Side chain choices in a minibinder for a Shewanella RING-type protein

A phenylalanine stands out from a helix near the end of the target chain, its aromatic ring flanked by a cysteine, a lysine and a methionine. The target is a RING-type domain-containing protein from Shewanella, possibly a single domain of it, and the binder is an 84-residue miniprotein with four helices. All structures and changes in binding described here come from computation, not from measurement.

Target sequence: MGLGDNPYLILLRIASIVSHKDIMNTLFTYIKAIHHQASDVAIIDKLTKTNLYCDDGVQINEEETSYHFDNGVVICHRVERDNAPSELLCEECWISYEVIDSAQHAITPCRKTFHNACQESFWLKMQASIA

Starting binder sequence: RKRMTLEQKIEKVEAINKELDIAEKYFKKDPVGQILYENARYVALRRYGEKKDNAEDKGLAIFKKNLGNPEILSSLLKVFDMFQ

In silico complex, binder last:
Amino acid sequence: MGLGDNPYLILLRIASIVSHKDIMNTLFTYIKAIHHQASDVAIIDKLTKTNLYCDDGVQINEEETSYHFDNGVVICHRVERDNAPSELLCEECWISYEVIDSAQHAITPCRKTFHNACQESFWLKMQASIA
Amino acid sequence: RKRMTLEQKIEKVEAINKELDIAEKYFKKDPVGQILYENARYVALRRYGEKKDNAEDKGLAIFKKNLGNPEILSSLLKVFDMFQ
């Protein structure tokens, strides 16, 4: 399970964070293009597949898009929604971006995931503040 | 991987807030640690879907206040990765 499943580990993990110099996220360049924002790379083709299934009585809508970029890079964007809205919390929505073909470019990280659109929105705004 | 119920997510948010309230005293003589723990609050809240109107703005404010310090900025980004 992730760090958020054990609150005691949060304290230990924070205490262990000491200066890091690597602030580059070159995957964001491609994610910007996927979100129709200005980017140094351009999408030249995409293929979307959809799938519907039930999990524990919840209908899941899965969408997978392979994005092909002008430099040969291929990024797979995957979204799984349960469409269960709540007044208190953002809808569970598992989002991932994965490098399928790096075309020999250095891309870090090679995979980025989010558990809901609110988490993704926050991350995108943080990354945009750096750019 | 199993989807969490609404009740389970609320419990996680409450537990995280408690742990981070405790963490403050461990970072009393560490101003960088204080920045990181406060950022961790809002990152964790977003991991579990907290919708409170000002949570995103508060988290972004910490981030923007530290744009001029590359070491702190890198650490703030790593805190985000801790809550995957």
């Amino acid at each position: 399970m992730g760090l958020g499943d054990n609150p005691y580990l949060i304290l230990l993990r924070i205490a262990s964070i000491v200066s890091h110099k690597d602030i580059m996220n070159t995957l964001f360049t491609y994610i910007k293009a996927i979100h129709h924002q200005a980017s140094d790379v351009a999408i030249i083709d995409k293929l979307t597949k959809t799938n519907l299934y039930c999990d524990d009585g919840v209908q899941i809508n899965e969408e997978e898009t392979s994005y092909h970029f002008d430099n040969g890079v291929v990024i797979c964007h995957r979204v799984e929604r349960d469409n269960a809205p709540s007044e208190l919390l953002c809808e569970e929505c598992w989002i991932s971006y994965e490098v399928i073909d790096s075309a020999q470019h250095a891309i870090t990280p090679c995979r980025k995931t989010f558990h809901n659109a609110c988490q993704e929105s926050f991350w995108l705004k943080m990354q945009a503040s750096i750019a | 991987r199993k989807r969490m119920t609404l009740e389970q997510k609320i419990e996680k948010v409450e537990a995280i807030n408690k742990e981070l309230d405790i963490a403050e005293k461990y970072f009393k003589k560490d101003p960088v640690g204080q920045i990181l723990y406060e950022n961790a609050r809002y990152v964790a809240l977003r991991r579990y879907g907290e919708k409170k109107d000002n949570a995103e703005d508060k988290g972004l404010a910490i981030f923007k206040k530290n744009l001029g310090n590359p070491e702190i900025l890198s650490s703030l980004l790593k805190v985000f990765d801790m809550f995957q």

Each round makes one substitution in the binder and compares the variant with the best design so far. A substitution is carried forward only if it ranks better.

What happens with Y48L, at the end of helix 2? Predicted binding is far weaker. The tyrosine only grazes target L89 and N116, yet the leucine variant cannot be placed reliably on the target. Such light contacts do not explain so large a loss.

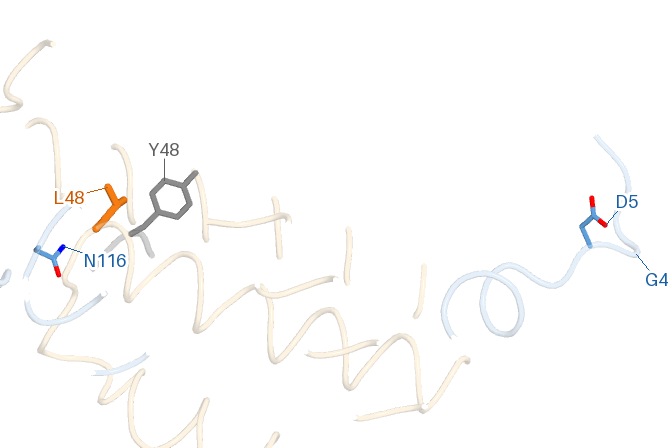
Y48L with target G4, D5 and N116, showing the old side chain in gray, the new one in orange and target residues in blue. Dashes in these pictures mark polar contacts in a single prediction; some don't hold up in repeat predictions, and the text doesn't count them.

How does K12Y, in helix 1, fare? It ranks worse. The lysine has no lasting target contact, whereas the tyrosine rests against target M1. Binder R3 also gains a salt bridge to target D82, and binder K51 a backbone hydrogen bond to target L88. Added contacts evidently do not guarantee a better design.

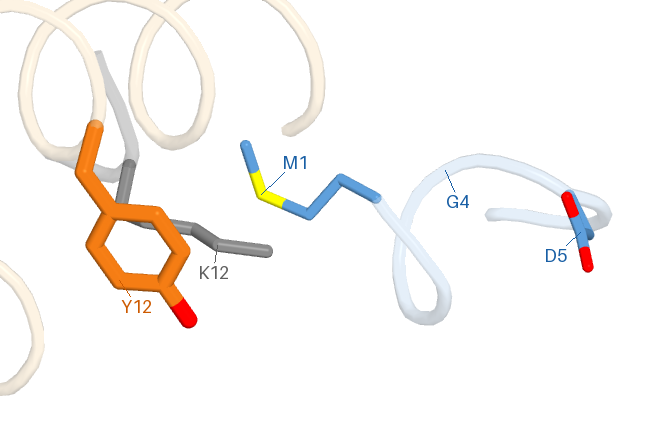
K12Y with target M1, G4 and D5.

What does adding a methyl group to helix 3 through G59A do? The calculation strongly disfavors it. The glycine just brushes target F122, and the alanine variant has no dependable bound position. The helix may pass so close to the ring that there is no room for a side chain.

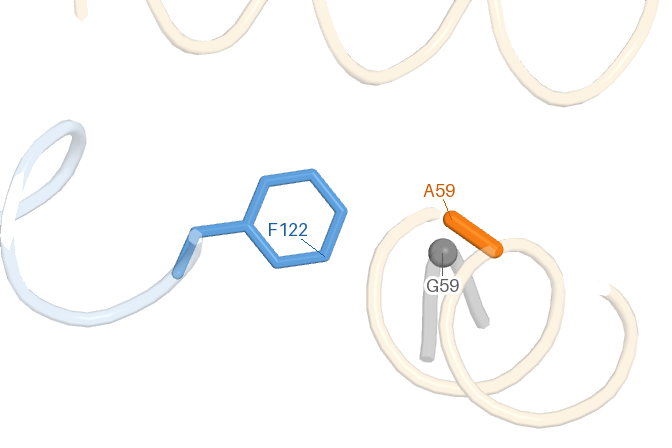
G59A laid onto the earlier design's pose, with target F122.

Where does E19V, in helix 1, rank? It comes out about level. Glutamate and valine both lie against target P7, which suggests that this contact needs no charge. New links from binder R3 to target D82 and from binder K12 to the backbone of target G4 bring no net benefit.

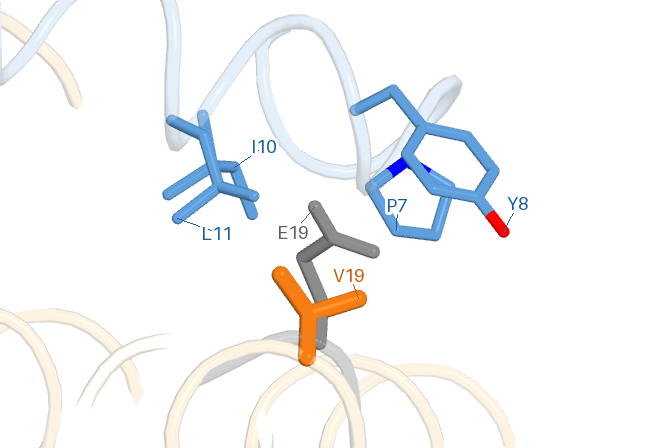
E19V with target P7, Y8, I10 and L11.

How does the calculation treat E56L, in helix 3? The variant is predicted to bind far more weakly. The glutamate hydrogen bonds to target S121 and the F122 backbone, lies against F122 and K125, and forms a salt bridge with K125. Leucine can supply none of the polar bonds, which probably explains why no convincing complex emerges.

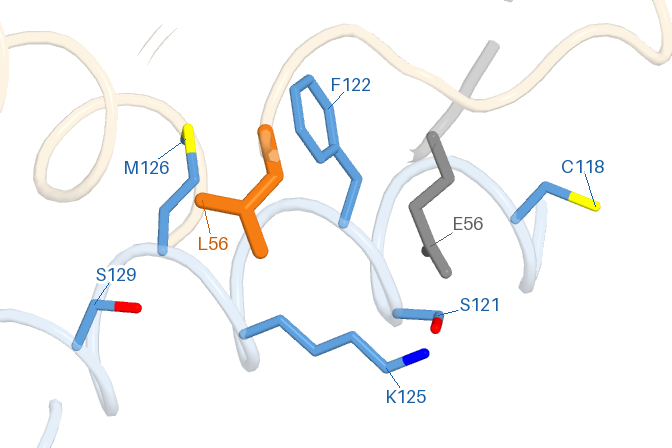
E56L laid onto the earlier design's pose, with target C118, S121, F122, K125, M126 and S129.

What follows from R47G, in helix 2? The design ranks far worse. The arginine hydrogen bonds to target H115 and runs along H115 and Q119, while its backbone bonds to N116. Glycine removes the side chain and may loosen the helix, and either effect could account for the variant's uncertain placement.

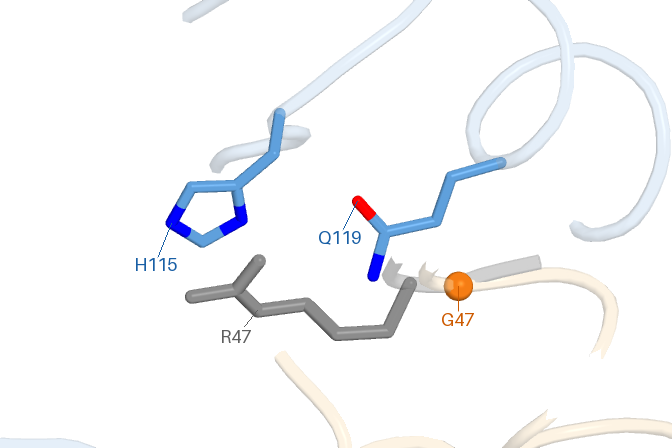
R47G laid onto the earlier design's pose, with target H115 and Q119.

What is the effect of R3K, in the binder's opening loop? Predicted binding is much weaker. The arginine lies against target I60 and W94 and pairs with E80, while the lysine variant settles into no clear pose. Since the charge is unchanged, the flat guanidinium group, well suited to aromatic rings and carboxylates, may be what matters.

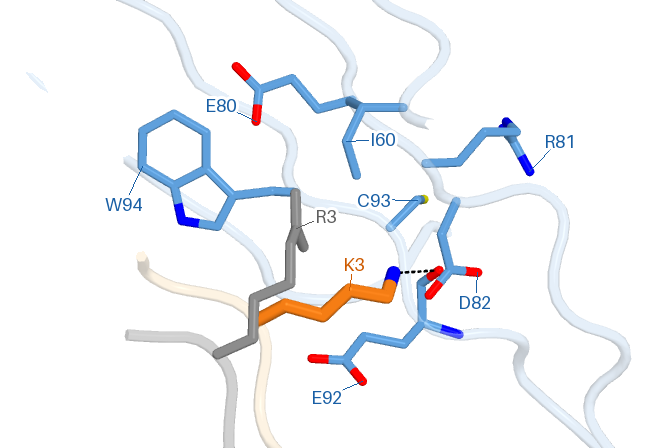
R3K with target residues including I60, E80, D82 and W94.

How does P70T, near the start of helix 4, compare? The ranking hardly moves. Proline skims target H20 and I23, and threonine skims these and K21. The position seems too peripheral for this exchange to count.

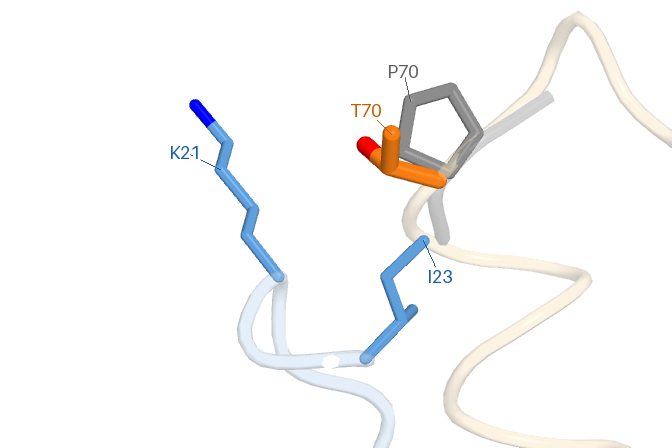
P70T with target K21 and I23.

What comes of L60F, in helix 3? It underperforms in silico. The leucine nestles among target F122, K125 and M126, but with phenylalanine the bound arrangement is uncertain. Both side chains are hydrophobic, so the likely problem is fitting a larger, rigid ring into the same space.

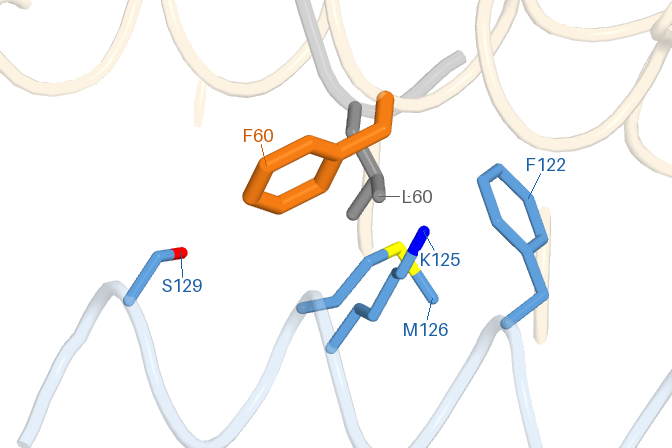
L60F with target F122, K125, M126 and S129.

How does the design respond to A40M, in helix 2? Predicted binding is essentially unchanged. Neither residue keeps a steady contact with the target, and the longer side chain appears to be accommodated, although binder L77 loses its contact with target I23.

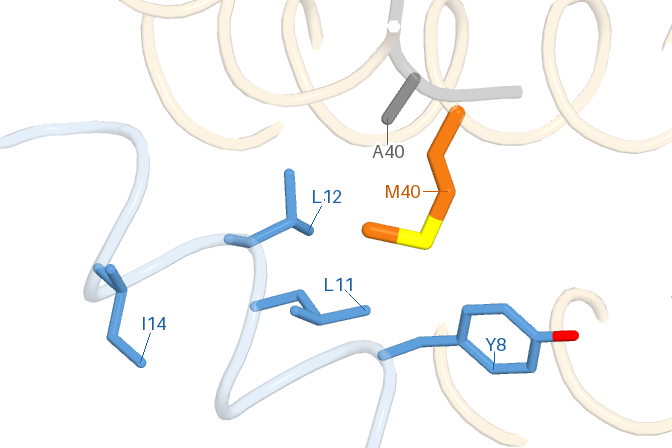
A40M with target Y8, L11, L12 and I14.

Where does F63L, in helix 3, leave the design? It ranks far worse. The phenylalanine covers target M126, S129 and I130, and the leucine variant lacks a trustworthy pose. Leucine is probably too small to span this largely nonpolar patch. Together with L60F, this suggests that shape matters as well as hydrophobicity along the target helix.

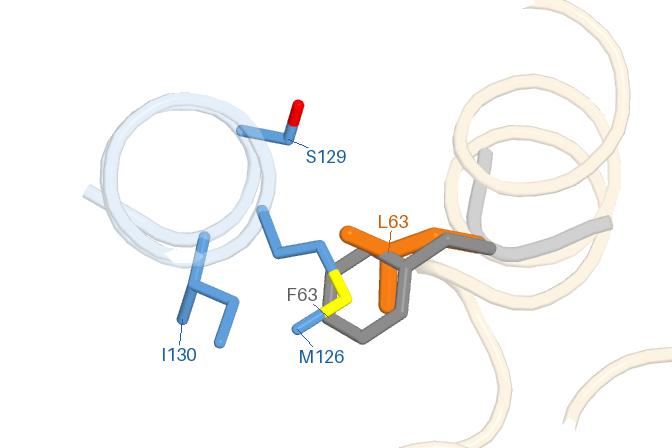
F63L laid onto the earlier design's pose, with target M126, S129 and I130.

What does S74R, in helix 4, do to the prediction? It makes little difference. The serine lightly touches target H20, D22 and I23, while the arginine leans on D22 and forms a salt bridge with it. Binder L77 meanwhile loses target I23. The changes may cancel, or the bridge may be worth little in competition with water.

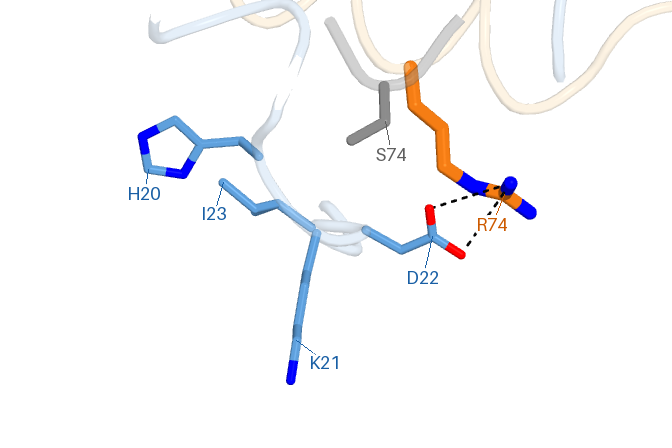
S74R with target H20, K21, D22 and I23.

How is M82I, near the end of helix 4, judged? It is heavily disfavored by the calculation. The methionine fits against target R13, I14 and I17, whereas the isoleucine variant yields no well-defined complex. A long, flexible chain can plausibly reach a surface that a shorter, branched one cannot.

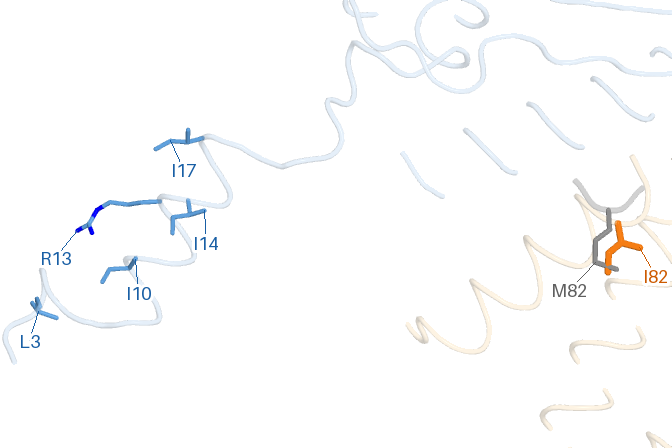
M82I with target L3, I10, R13, I14 and I17.

What happens when helix 2 takes A40T? Predicted binding is far weaker. The alanine has no stable target contact to lose, so contacts do not explain why the variant's placement becomes unreliable. Because methionine is tolerated here, size is an unlikely cause. Threonine's hydroxyl, or its branching next to the backbone, may instead disturb the binder's fold.

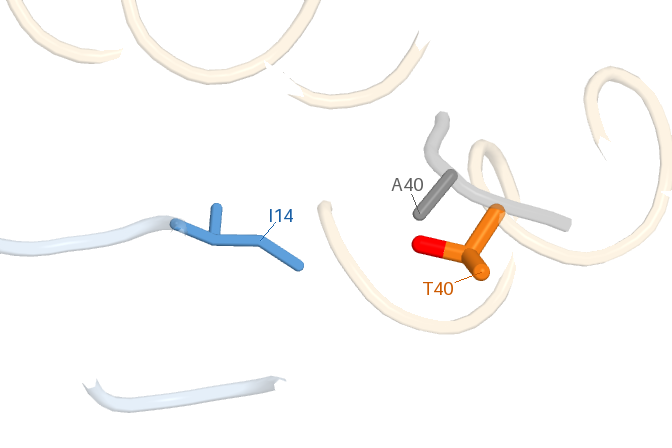
A40T with target I14.

How does R47L, also in helix 2, perform? It underperforms in silico by a wide margin. Leucine cannot make the arginine's side chain hydrogen bond to target H115, and no reliable pose results. Leucine suits helices yet fares badly as glycine does, which points to the loss of arginine's own contacts as the shared cause.

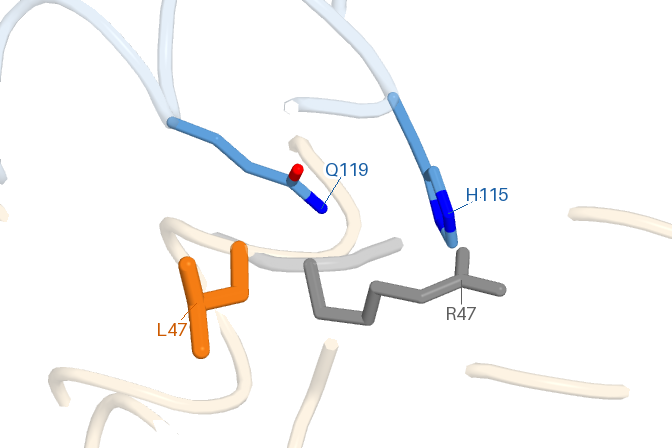
R47L with target H115 and Q119.

What about the same exchange one position earlier, R46L? This variant is predicted to bind far more tightly and becomes the best design so far. Like the arginine, the leucine sits against target C118 and F122 and keeps a backbone hydrogen bond to N116. It probably covers this nonpolar surface without the cost of partly burying a charge. Binder R3 gains a salt bridge to target D82 and binder K51 a backbone bond to target L88, but both also appear with K12Y, so they are unlikely to explain the gain alone.

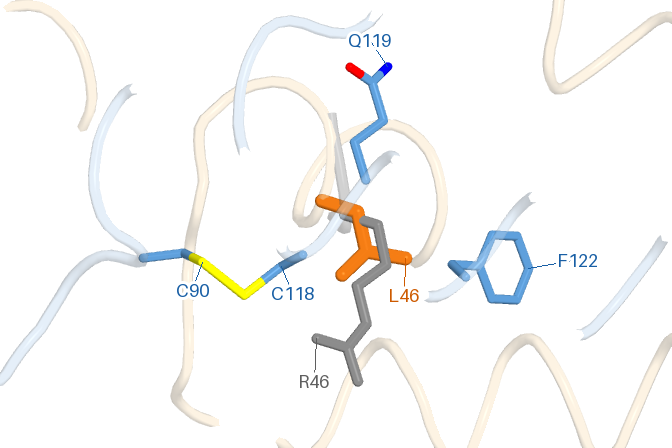
R46L with target C90, C118, Q119 and F122.

With L46 in place, how does V32L, in helix 2, fare? It ranks about the same. The leucine settles against target V18, which valine scarcely reaches, and binder E19 gains contact with target I10 and a hydrogen bond to its backbone. These additions give no clear advantage, so valine stays.

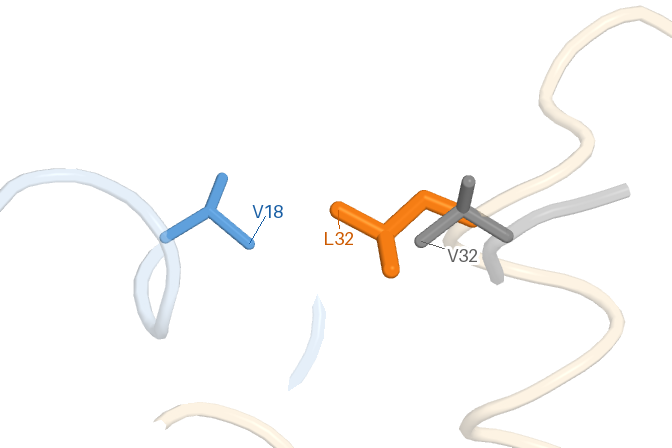
V32L with target V18.

What does E50L, in the loop after helix 2, do? Predicted binding is stronger, and the substitution is kept. The glutamate makes only glancing contact with target L88 and L89, whereas the leucine lies against L89. A hydrophobic side chain is likely a better neighbor for these leucines than a carboxylate that prefers water.

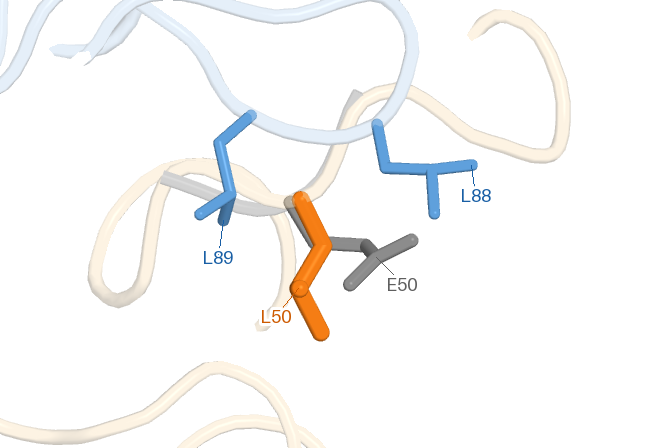
E50L with target L88 and L89.

The best design overall carries R46L and E50L. It ranks far better than the start, and its interface is predicted with confidence.

Final binder sequence: RKRMTLEQKIEKVEAINKELDIAEKYFKKDPVGQILYENARYVALLRYGLKKDNAEDKGLAIFKKNLGNPEILSSLLKVFDMFQ

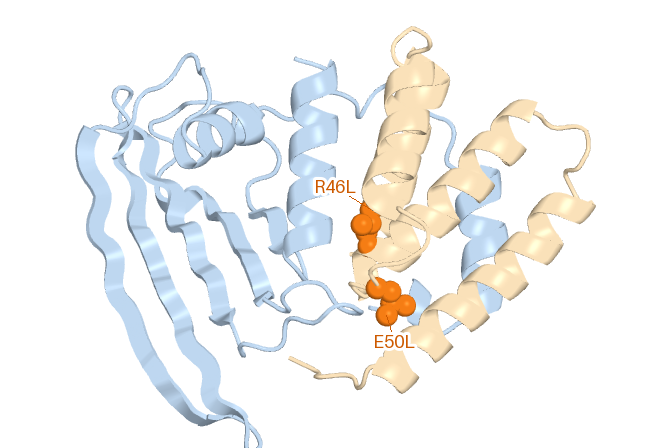
The final complex, with the target in pale blue, the binder in pale orange and the side chains from R46L and E50L as orange spheres.

Against this target, the predictions favor well-fitted nonpolar side chains along the helix bearing F122: binder L46 against target C118 and F122, binder L60 among target F122, K125 and M126, and the ring of binder F63 across target M126, S129 and I130. They also favor leucine at binder position 50 beside target L89, and flexible methionine at 82 against target R13, I14 and I17. Binder F80 meets target F114, W123 and M126, though no round tests it.

The calculation prefers charged residues where they have specific polar partners: binder E56 for target S121 and K125, binder R47 for target H115, and binder R3 for the acidic residues around target W94. It also favors keeping binder G59 and Y48 despite their light contacts. The changes it disfavors include crowding positions 59 and 60, shrinking 63, placing threonine at 40 or isoleucine at 82, and leaving a charge against nonpolar target surface at 46 or 50. Extra contacts from binder positions 12, 32 and 74 bring no predicted gain in the variants tried.